# Substitutions in a nanobody against a Rhodocyclales acylphosphatase

The starting design was a 126-residue nanobody (VHH), modelled against strands and a neighbouring helix of an acylphosphatase from Rhodocyclales. All structures and binding effects described here were computed, and none was measured.

Target sequence: MPDHSKPATSLVLRVRGKVQGVGYRAAAQAEALRLGLQGWVRNRADGSVEALVAGSEEAVERFVEWSRSGPPAAKVAEVACSPAAEEAPAGPFGVRPTY

Starting nanobody: QVQLVESGGGLVQAGGSLRLSCAASGRTSGLRVMGWYRQAPGKQRELVAAIFVRFVTVYGDFVKGRFTISRGNAKNTVYLQMNSLSVEDTAVYYCAAAEVLIIAADGNVTFLNAYWGQGTQVTVSS

Folding the sequences together gives this model.
């Protein structure tokens, strides 16, 4: 896969608050695709939303900023940002089953 | 490991300005956030400013536009431009860096597993 961004950056986000059942995953997928990011988003059993995002530093940073608000129905209480332990999968940014 | 070295502290008159610098060395990949905390005698360490990567910044409530955090081109250096200083800003200023950042809705920032510098004294005379 040709890397049009240099250096590539990946990050795991954990979003807590009123963030499930409010369209967060669909909105996150749309935002990630708009920014050209690879990765995925999923609900977690504890009520949080988890995402892995990979791409240019600027795109990742823009996604983090967006995630603090999310879609209109969300009430984000916090966003935790940590290094990614895994590579983003090939293909378009996807939604994964609840974990 | 990671070493953080602060510079730029000193004595300044009230109303004056200082620019603090912090250089990180060692295993700095994965450090997504850098920032500044301060501690005055008898007080707890408090957040001054944090910067996530290059653009997302958080400031302590007391800053109110007087200070600006920025990251250098090499991304292993952060700066704190401090303007309109007052005696209440007298403290030891510590650089911090971390891999994990928690940004709360109210703007509070937590640095998990942070590395800390030795601190640089800022003294503001009236």
């Amino acid at each position: 896969m040709p890397d049009h961004s240099k250096p590539a950056t990946s990050l795991v986000l954990r979003v807590r608050g009123k963030v499930q059942g409010v369209g967060y995953r669909a909105a996150a997928q749309a935002e990630a695709l708009r920014l050209g990011l690879q990765g995925w988003v999923r609900n977690r059993a504890d009520g949080s939303v988890e995402a892995l995002v990979a791409g240019s530093e600027e795109a990742v940073e823009r996604f983090v900023e967006w995630s603090r608000s999310g879609p209109p129905a969300a009430k984000v209480a916090e966003v935790a940002c940590s290094p990614a332990a895994e590579e983003a999968p090939a293909g378009p940014f996807g939604v994964r089953p609840t974990y | 490991q990671v070493q953080l070295v602060e510079s730029g502290g000193g004595l300044v008159q009230a109303g004056g300005s200082l620019r603090l610098s912090c250089a990180a060395s060692g295993r700095t990949s994965g450090l997504r956030v850098m920032g500044w905390y301060r501690q005055a005698p008898g007080k707890q360490r408090e957040l001054v400013a944090a910067i996530f990567v290059r653009f997302v910044t958080v400031y302590g409530d007391f800053v109110k536009g007087r200070f600006t955090i920025s990251r250098g081109n090499a991304k292993n250096t952060v700066y704190l431009q401090m303007n309109s200083l007052s005696v209440e800003d007298t403290a030891v200023y510590y650089c911090a860096a971390a891999e994990v950042l928690i940004i709360a809705a109210d703007g509070n920032v937590t640095f998990l597993n942070a590395y800390w510098g030795q601190g640089t004294q800022v003294t503001v005379s009236s």

Residues are numbered sequentially along each chain, without an antibody numbering scheme.

The nanobody's CDR3 lay alongside a target strand, with Leu101, Ile103 and Ala105 forming backbone-to-backbone hydrogen bonds to target Cys81, Val79 and Ala77, respectively. Binder Ile102 rested on target Glu78 and Ala80, and Ile103 met the helix at target Arg68. Nearby, binder Glu99 and Val100 touched target Pro83 and Ser82.

In CDR2, the backbone of Arg54, Phe55 and Val56 hydrogen-bonded to target Glu61, while Val53 leaned on target Glu57 and Phe52 on target Leu11 and Cys81. Arg32 of CDR1 bonded to the backbone of target Ser10, and framework Lys75 formed a salt bridge with target Glu57. Each round made one substitution in the parent sequence, meaning the best design up to that point.

## Round 1: I103S

With I103S in CDR3, the nanobody was predicted to bind far more loosely. Isoleucine had lain against target Arg68 while its backbone paired with target Val79, but the serine variant could not be placed reliably. A small polar side chain probably gave that pairing too little support, and Ile103 stayed.

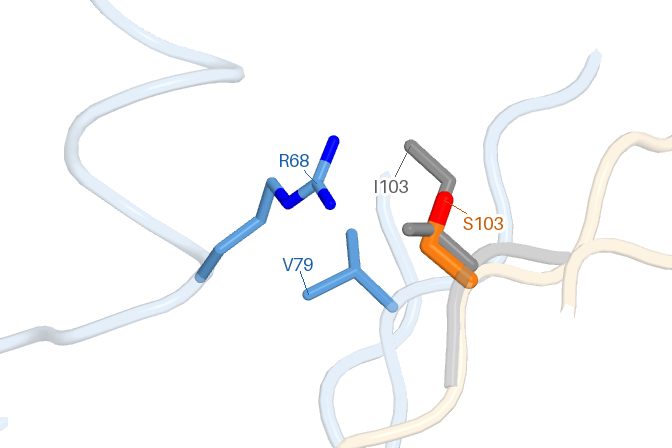
I103S beside target Arg68 and Val79, with the old side chain in gray, the new one in orange and target residues in blue. Throughout, dashed lines are the polar contacts of just the one model drawn; only those that persist from model to model count as bonds in the text.

## Round 2: R54G

Following R54G in CDR2, the binder was expected to hold the target about as tightly as the parent sequence. The backbone hydrogen bond to target Glu61 disappeared, and glycine made no lasting contact. That bond therefore seemed dispensable, although the parent sequence kept its arginine.

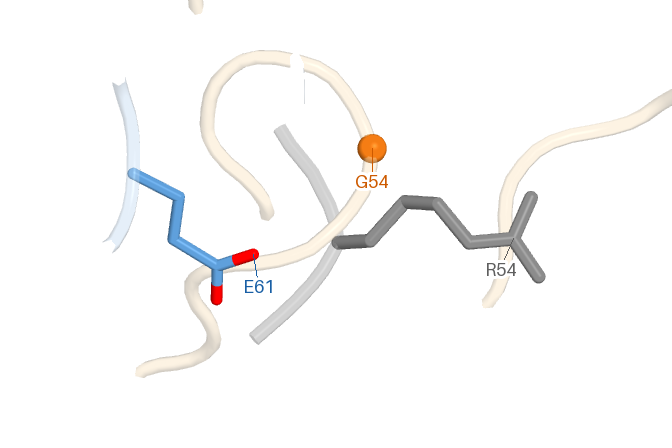
R54G shown with target Glu61.

## Round 3: I103V

By the model's reckoning, the I103V variant was a weaker binder than the parent sequence. Valine preserved the backbone bond to target Val79 but lost the packing against target Arg68. Both side chains are branched and suit a strand, so isoleucine's extra carbon probably mattered for reaching the helix. Valine was not adopted.

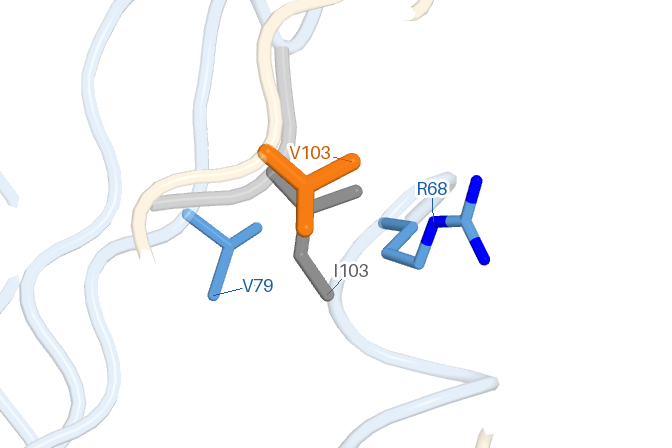
I103V near target Arg68 and Val79.

## Round 4: I102P

The predicted interaction suffered badly with I102P, which was discarded. Isoleucine had covered target Glu78 and Ala80, whereas the variant had no dependable binding arrangement. Proline restricts the backbone and lacks an amide hydrogen, so it plausibly distorted CDR3 between two residues that paired with the target strand.

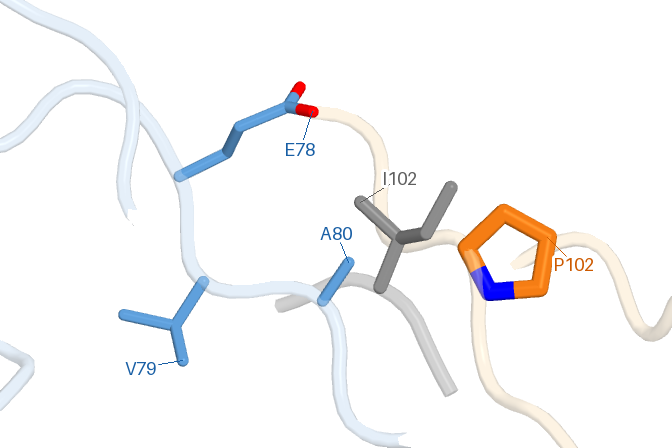
I102P laid onto the earlier design's pose, with target Glu78, Val79 and Ala80.

## Round 5: A104N

A104N in CDR3 made little difference to computed complex formation. Alanine only grazed target Ala77 and Glu78, and asparagine did the same. The added amide apparently found no useful partner, and alanine remained.

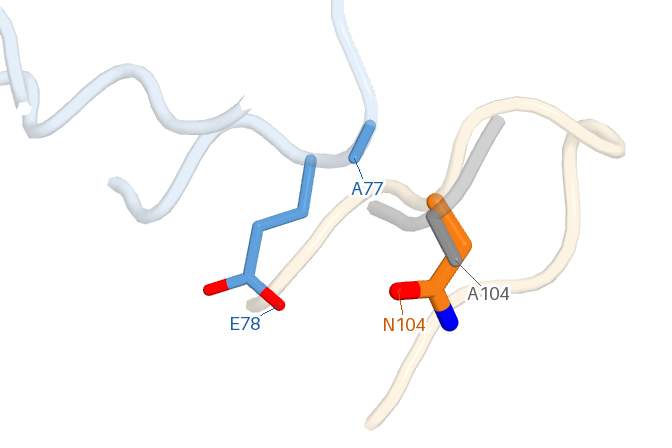
A104N alongside target Ala77 and Glu78.

## Round 6: I102D

With I102D, modelled binding was far looser, and the parent sequence stood. The packing on target Glu78 and Ala80 gave way to a complex of uncertain geometry. Aspartate would remove hydrophobic surface and put a negative charge near target Glu78, either of which could have contributed.

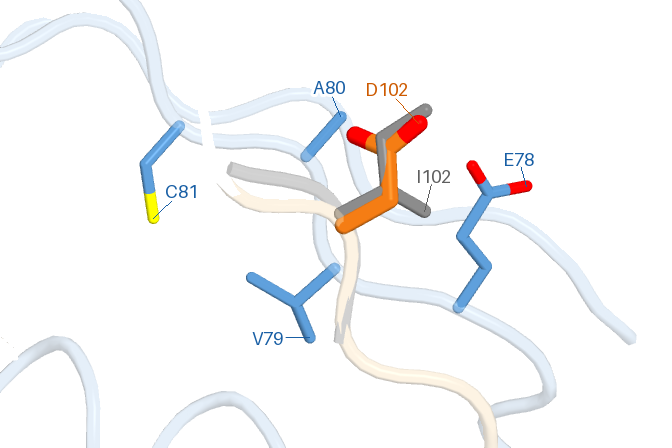
I102D with target Glu78, Val79, Ala80 and Cys81.

## Round 7: R54E

After R54E, predicted affinity stayed close to that of the parent sequence, which was retained. Glutamate lost the backbone bond to target Glu61 and only brushed target Glu57. Binder Phe55 also lost its bond to Glu61, binder Val53 left Glu57, and binder Arg32 traded its bond to target Ser10 for contact with target Pro83. The contacts did not explain why so much change cost so little.

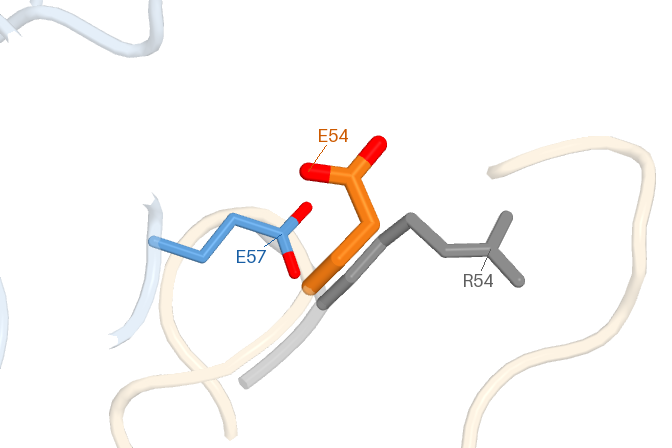
R54E near target Glu57, with the old binder laid onto the new pose.

## Round 8: I103K

The model rated the I103K variant a far weaker binder, and it was dropped. Where isoleucine had engaged target Arg68 and Val79, lysine yielded no trustworthy placement. Replacing a branched hydrocarbon with a flexible, positively charged chain probably suited the neighbourhood of that arginine poorly.

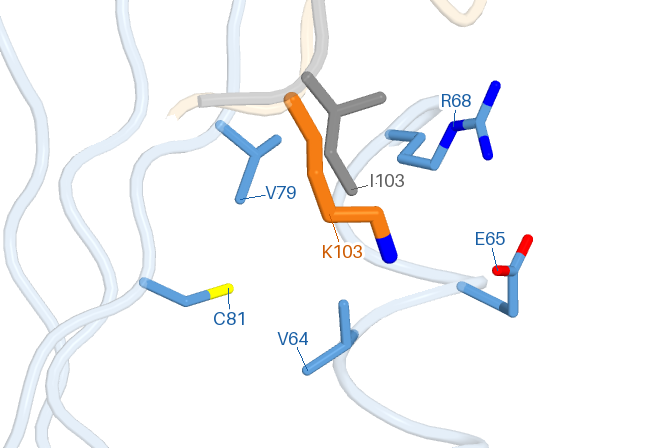
I103K among target Val64, Glu65, Arg68, Val79 and Cys81.

## Round 9: R54H

The computed interaction was essentially unaffected by R54H, so it was not carried forward. Histidine gave up the backbone bond to target Glu61 and settled against target Glu57, while binder Arg32, Val53 and Phe55 changed contacts as they had with R54E. With arginine, glycine, glutamate and histidine all faring alike, this side chain appeared to matter little.

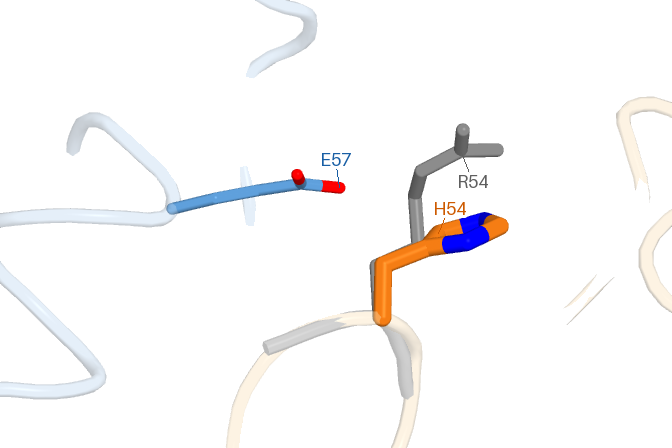
R54H and target Glu57, with the old binder superimposed on the new pose.

## Round 10: I103R

I103R brought a loss in predicted binding, and isoleucine stayed. Arginine kept the backbone bond to target Val79 and the packing against target Arg68, but brought two positive charges close together. Binder Arg32 lost its bond to target Ser10, and target Glu61 lost its bond with binder Phe55 and its packing with binder Val56. Repulsion was a likely cause, with the retained packing perhaps making the penalty milder than for lysine.

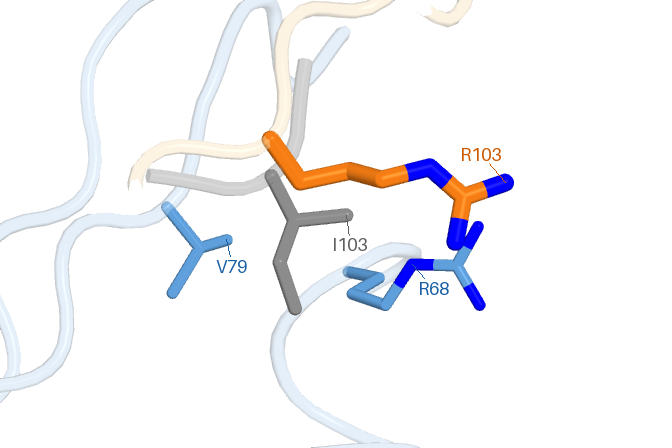
I103R next to target Arg68 and Val79.

## Round 11: V53G

With V53G in CDR2, the nanobody was predicted to bind more tightly, and this variant became the parent sequence. Valine had rested on target Glu57, while glycine only skimmed target Glu61, so direct contacts did not account for the gain. Glycine's backbone freedom may have let the loop sit more comfortably against the helix.

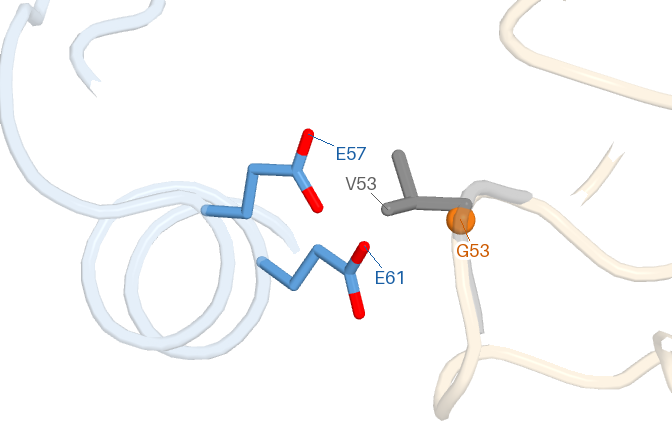
V53G with target Glu57 and Glu61.

## Round 12: I102F

Following I102F, the binder was expected to hold less tightly, and isoleucine was kept. Phenylalanine still covered target Glu78 and Ala80, and binder Arg32 gained contact with target Leu11, so no lost contact explained the decline. A hydrophobic ring was tolerated better than proline or aspartate, but isoleucine's compact, branched shape may have fitted the strand best.

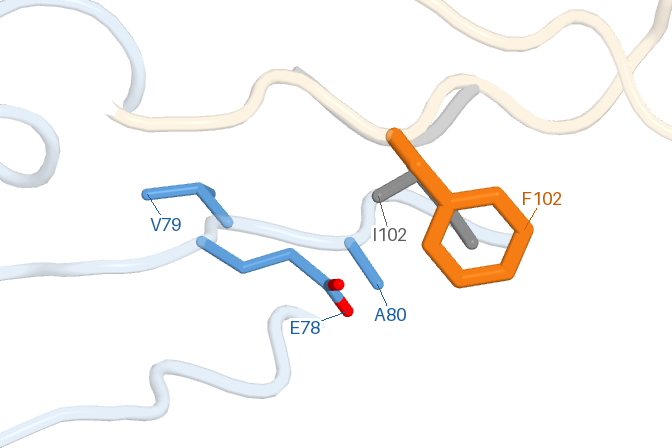
I102F beside target Glu78, Val79 and Ala80.

## Round 13: L101I

In the model, the L101I variant was about as good a binder as the parent sequence. Isoleucine maintained the backbone bond to target Cys81 and added packing against the same residue. That extra contact brought no evident advantage, and the substitution was not taken up.

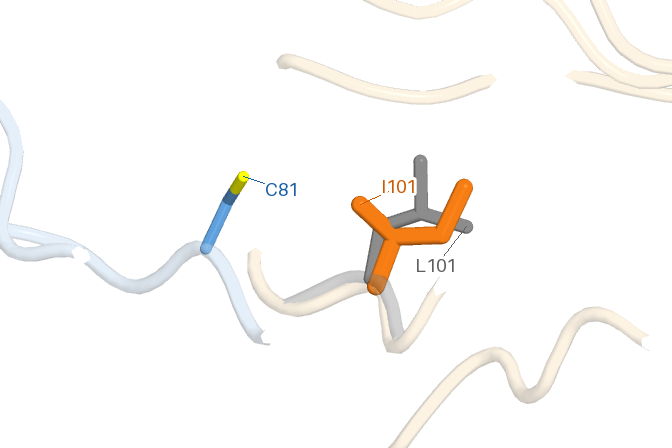
L101I shown with target Cys81.

## Round 14: F55S

The predicted interaction benefited from F55S, which joined V53G in the parent sequence. By this stage, phenylalanine lay against target Glu58 and Glu61 without its original backbone bond. Serine hydrogen-bonded to Glu61 through both backbone and side chain. A small hydroxyl donor probably suited this acidic stretch of helix better than an aromatic ring did.

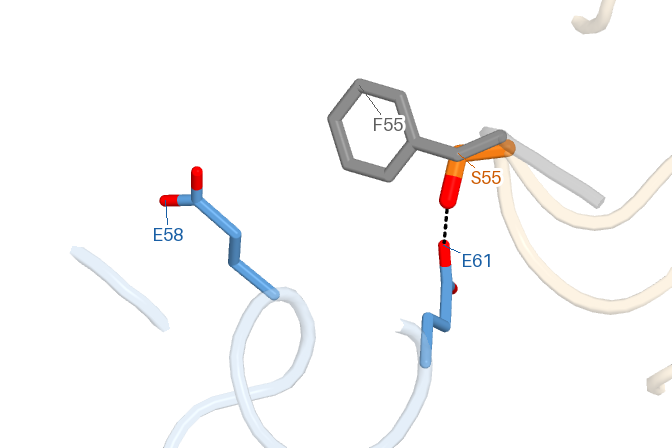
F55S near target Glu58 and Glu61.

## Round 15: V100S

V100S in CDR3 produced a gain in computed binding and was carried forward. Serine touched target Ser82 as valine had, and neighbouring binder Leu101 now nestled against target Cys81. The smaller, polar residue may have matched Ser82 better while letting the paired strands settle together.

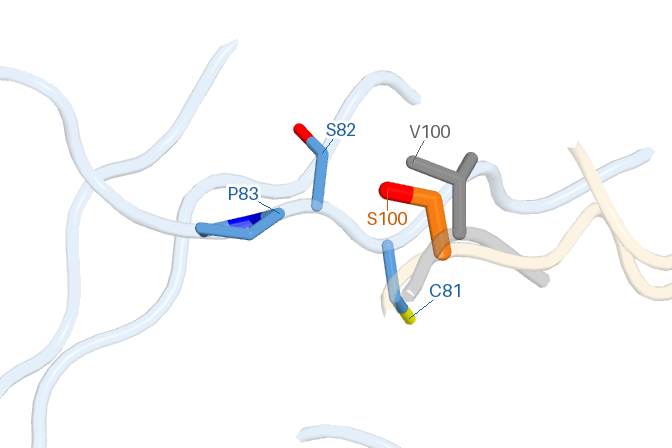
V100S alongside target Cys81, Ser82 and Pro83.

## Round 16: R32F

With R32F in CDR1, modelled binding became far looser, so arginine was retained. In the parent sequence it hydrogen-bonded to target Thr9 and the Ser10 backbone while resting on Leu11. Phenylalanine touched target Leu11, Ser82 and Pro83 but could supply neither bond. Binder Ser55 also lost its backbone bond to target Glu61, and binder Val56 left target Val64, suggesting that arginine helped position the wider interface.

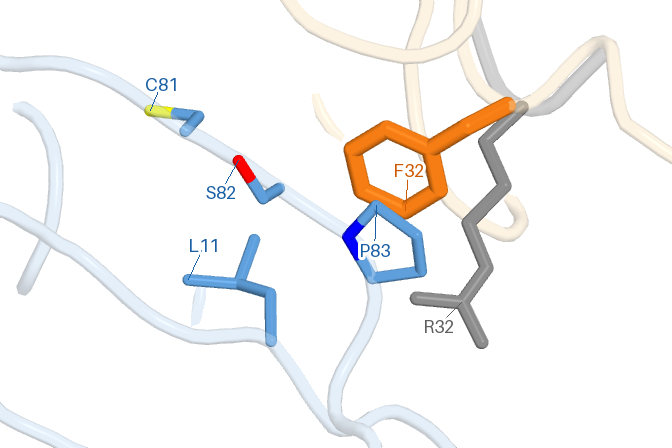
R32F with target Leu11, Cys81, Ser82 and Pro83, the old binder laid onto the new pose.

## Round 17: L101M

After L101M, the nanobody was expected to bind more tightly, and methionine entered the parent sequence. Like leucine, it both paired with the backbone of target Cys81 and packed against that residue. The unchanged contacts left the gain unexplained, though a flexible, unbranched thioether may have fitted the cysteine more closely than leucine or isoleucine could.

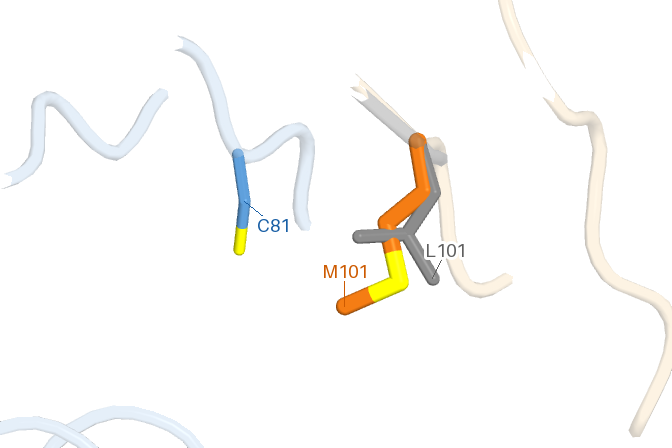
L101M next to target Cys81.

## Round 18: V56I

The model judged the V56I variant a weaker binder than the parent sequence, and valine stayed in CDR2. Both residues lay against target Glu61 and Val64. Isoleucine's additional carbon found no new partner and may have crowded the helix, although the contacts alone did not show this.

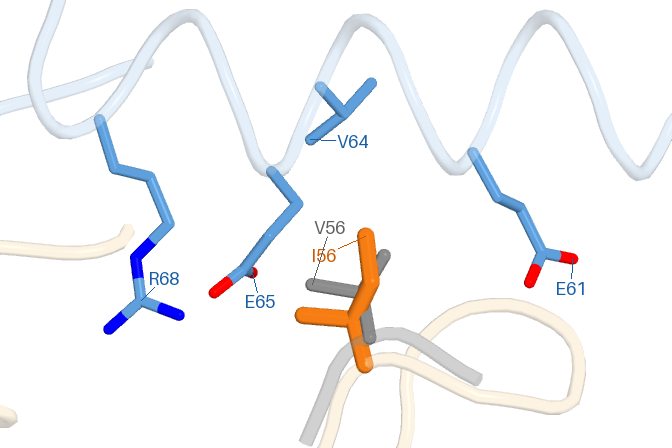
V56I among target Glu61, Val64, Glu65 and Arg68.

## The design with V53G, F55S, V100S and L101M

The best design overall carried V53G, F55S, V100S and L101M. It was predicted to bind far better than the starting nanobody, and its interface was modelled with confidence.

Final sequence: QVQLVESGGGLVQAGGSLRLSCAASGRTSGLRVMGWYRQAPGKQRELVAAIFGRSVTVYGDFVKGRFTISRGNAKNTVYLQMNSLSVEDTAVYYCAAAESMIIAADGNVTFLNAYWGQGTQVTVSS

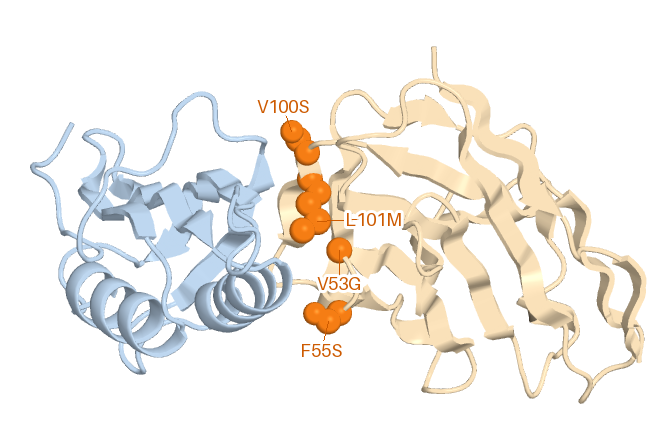
The whole final complex, with the target in pale blue, the binder in pale orange and side chains that differ from the start as orange spheres.

## What this target wants from a binder

The predictions favoured a CDR3 that paired with target Cys81, Val79 and Ala77 through the backbone of binder positions 101, 103 and 105. Isoleucine was the best residue tried at both 102 and 103, the first covering target Glu78 and Ala80 and the second reaching target Arg68. Methionine was preferred at binder position 101, and a small polar serine at 100.

Against the acidic helix, the predictions favoured compact CDR2 residues: glycine at 53, serine at 55 to bond with target Glu61, and valine at 56 against target Val64. Binder Arg32 appeared to anchor CDR1 through hydrogen bonds to target Thr9 and Ser10. Binder positions 54 and 104 tolerated the substitutions tried, while Phe52, Lys75, Glu99 and Ala105 made contacts but were never varied.

The largest predicted penalties, and so the binder changes most worth avoiding, were proline or aspartate at 102, serine or lysine at 103, and phenylalanine at 32. Phenylalanine at 102, valine or arginine at 103, and isoleucine at 56 carried smaller but clear predicted costs.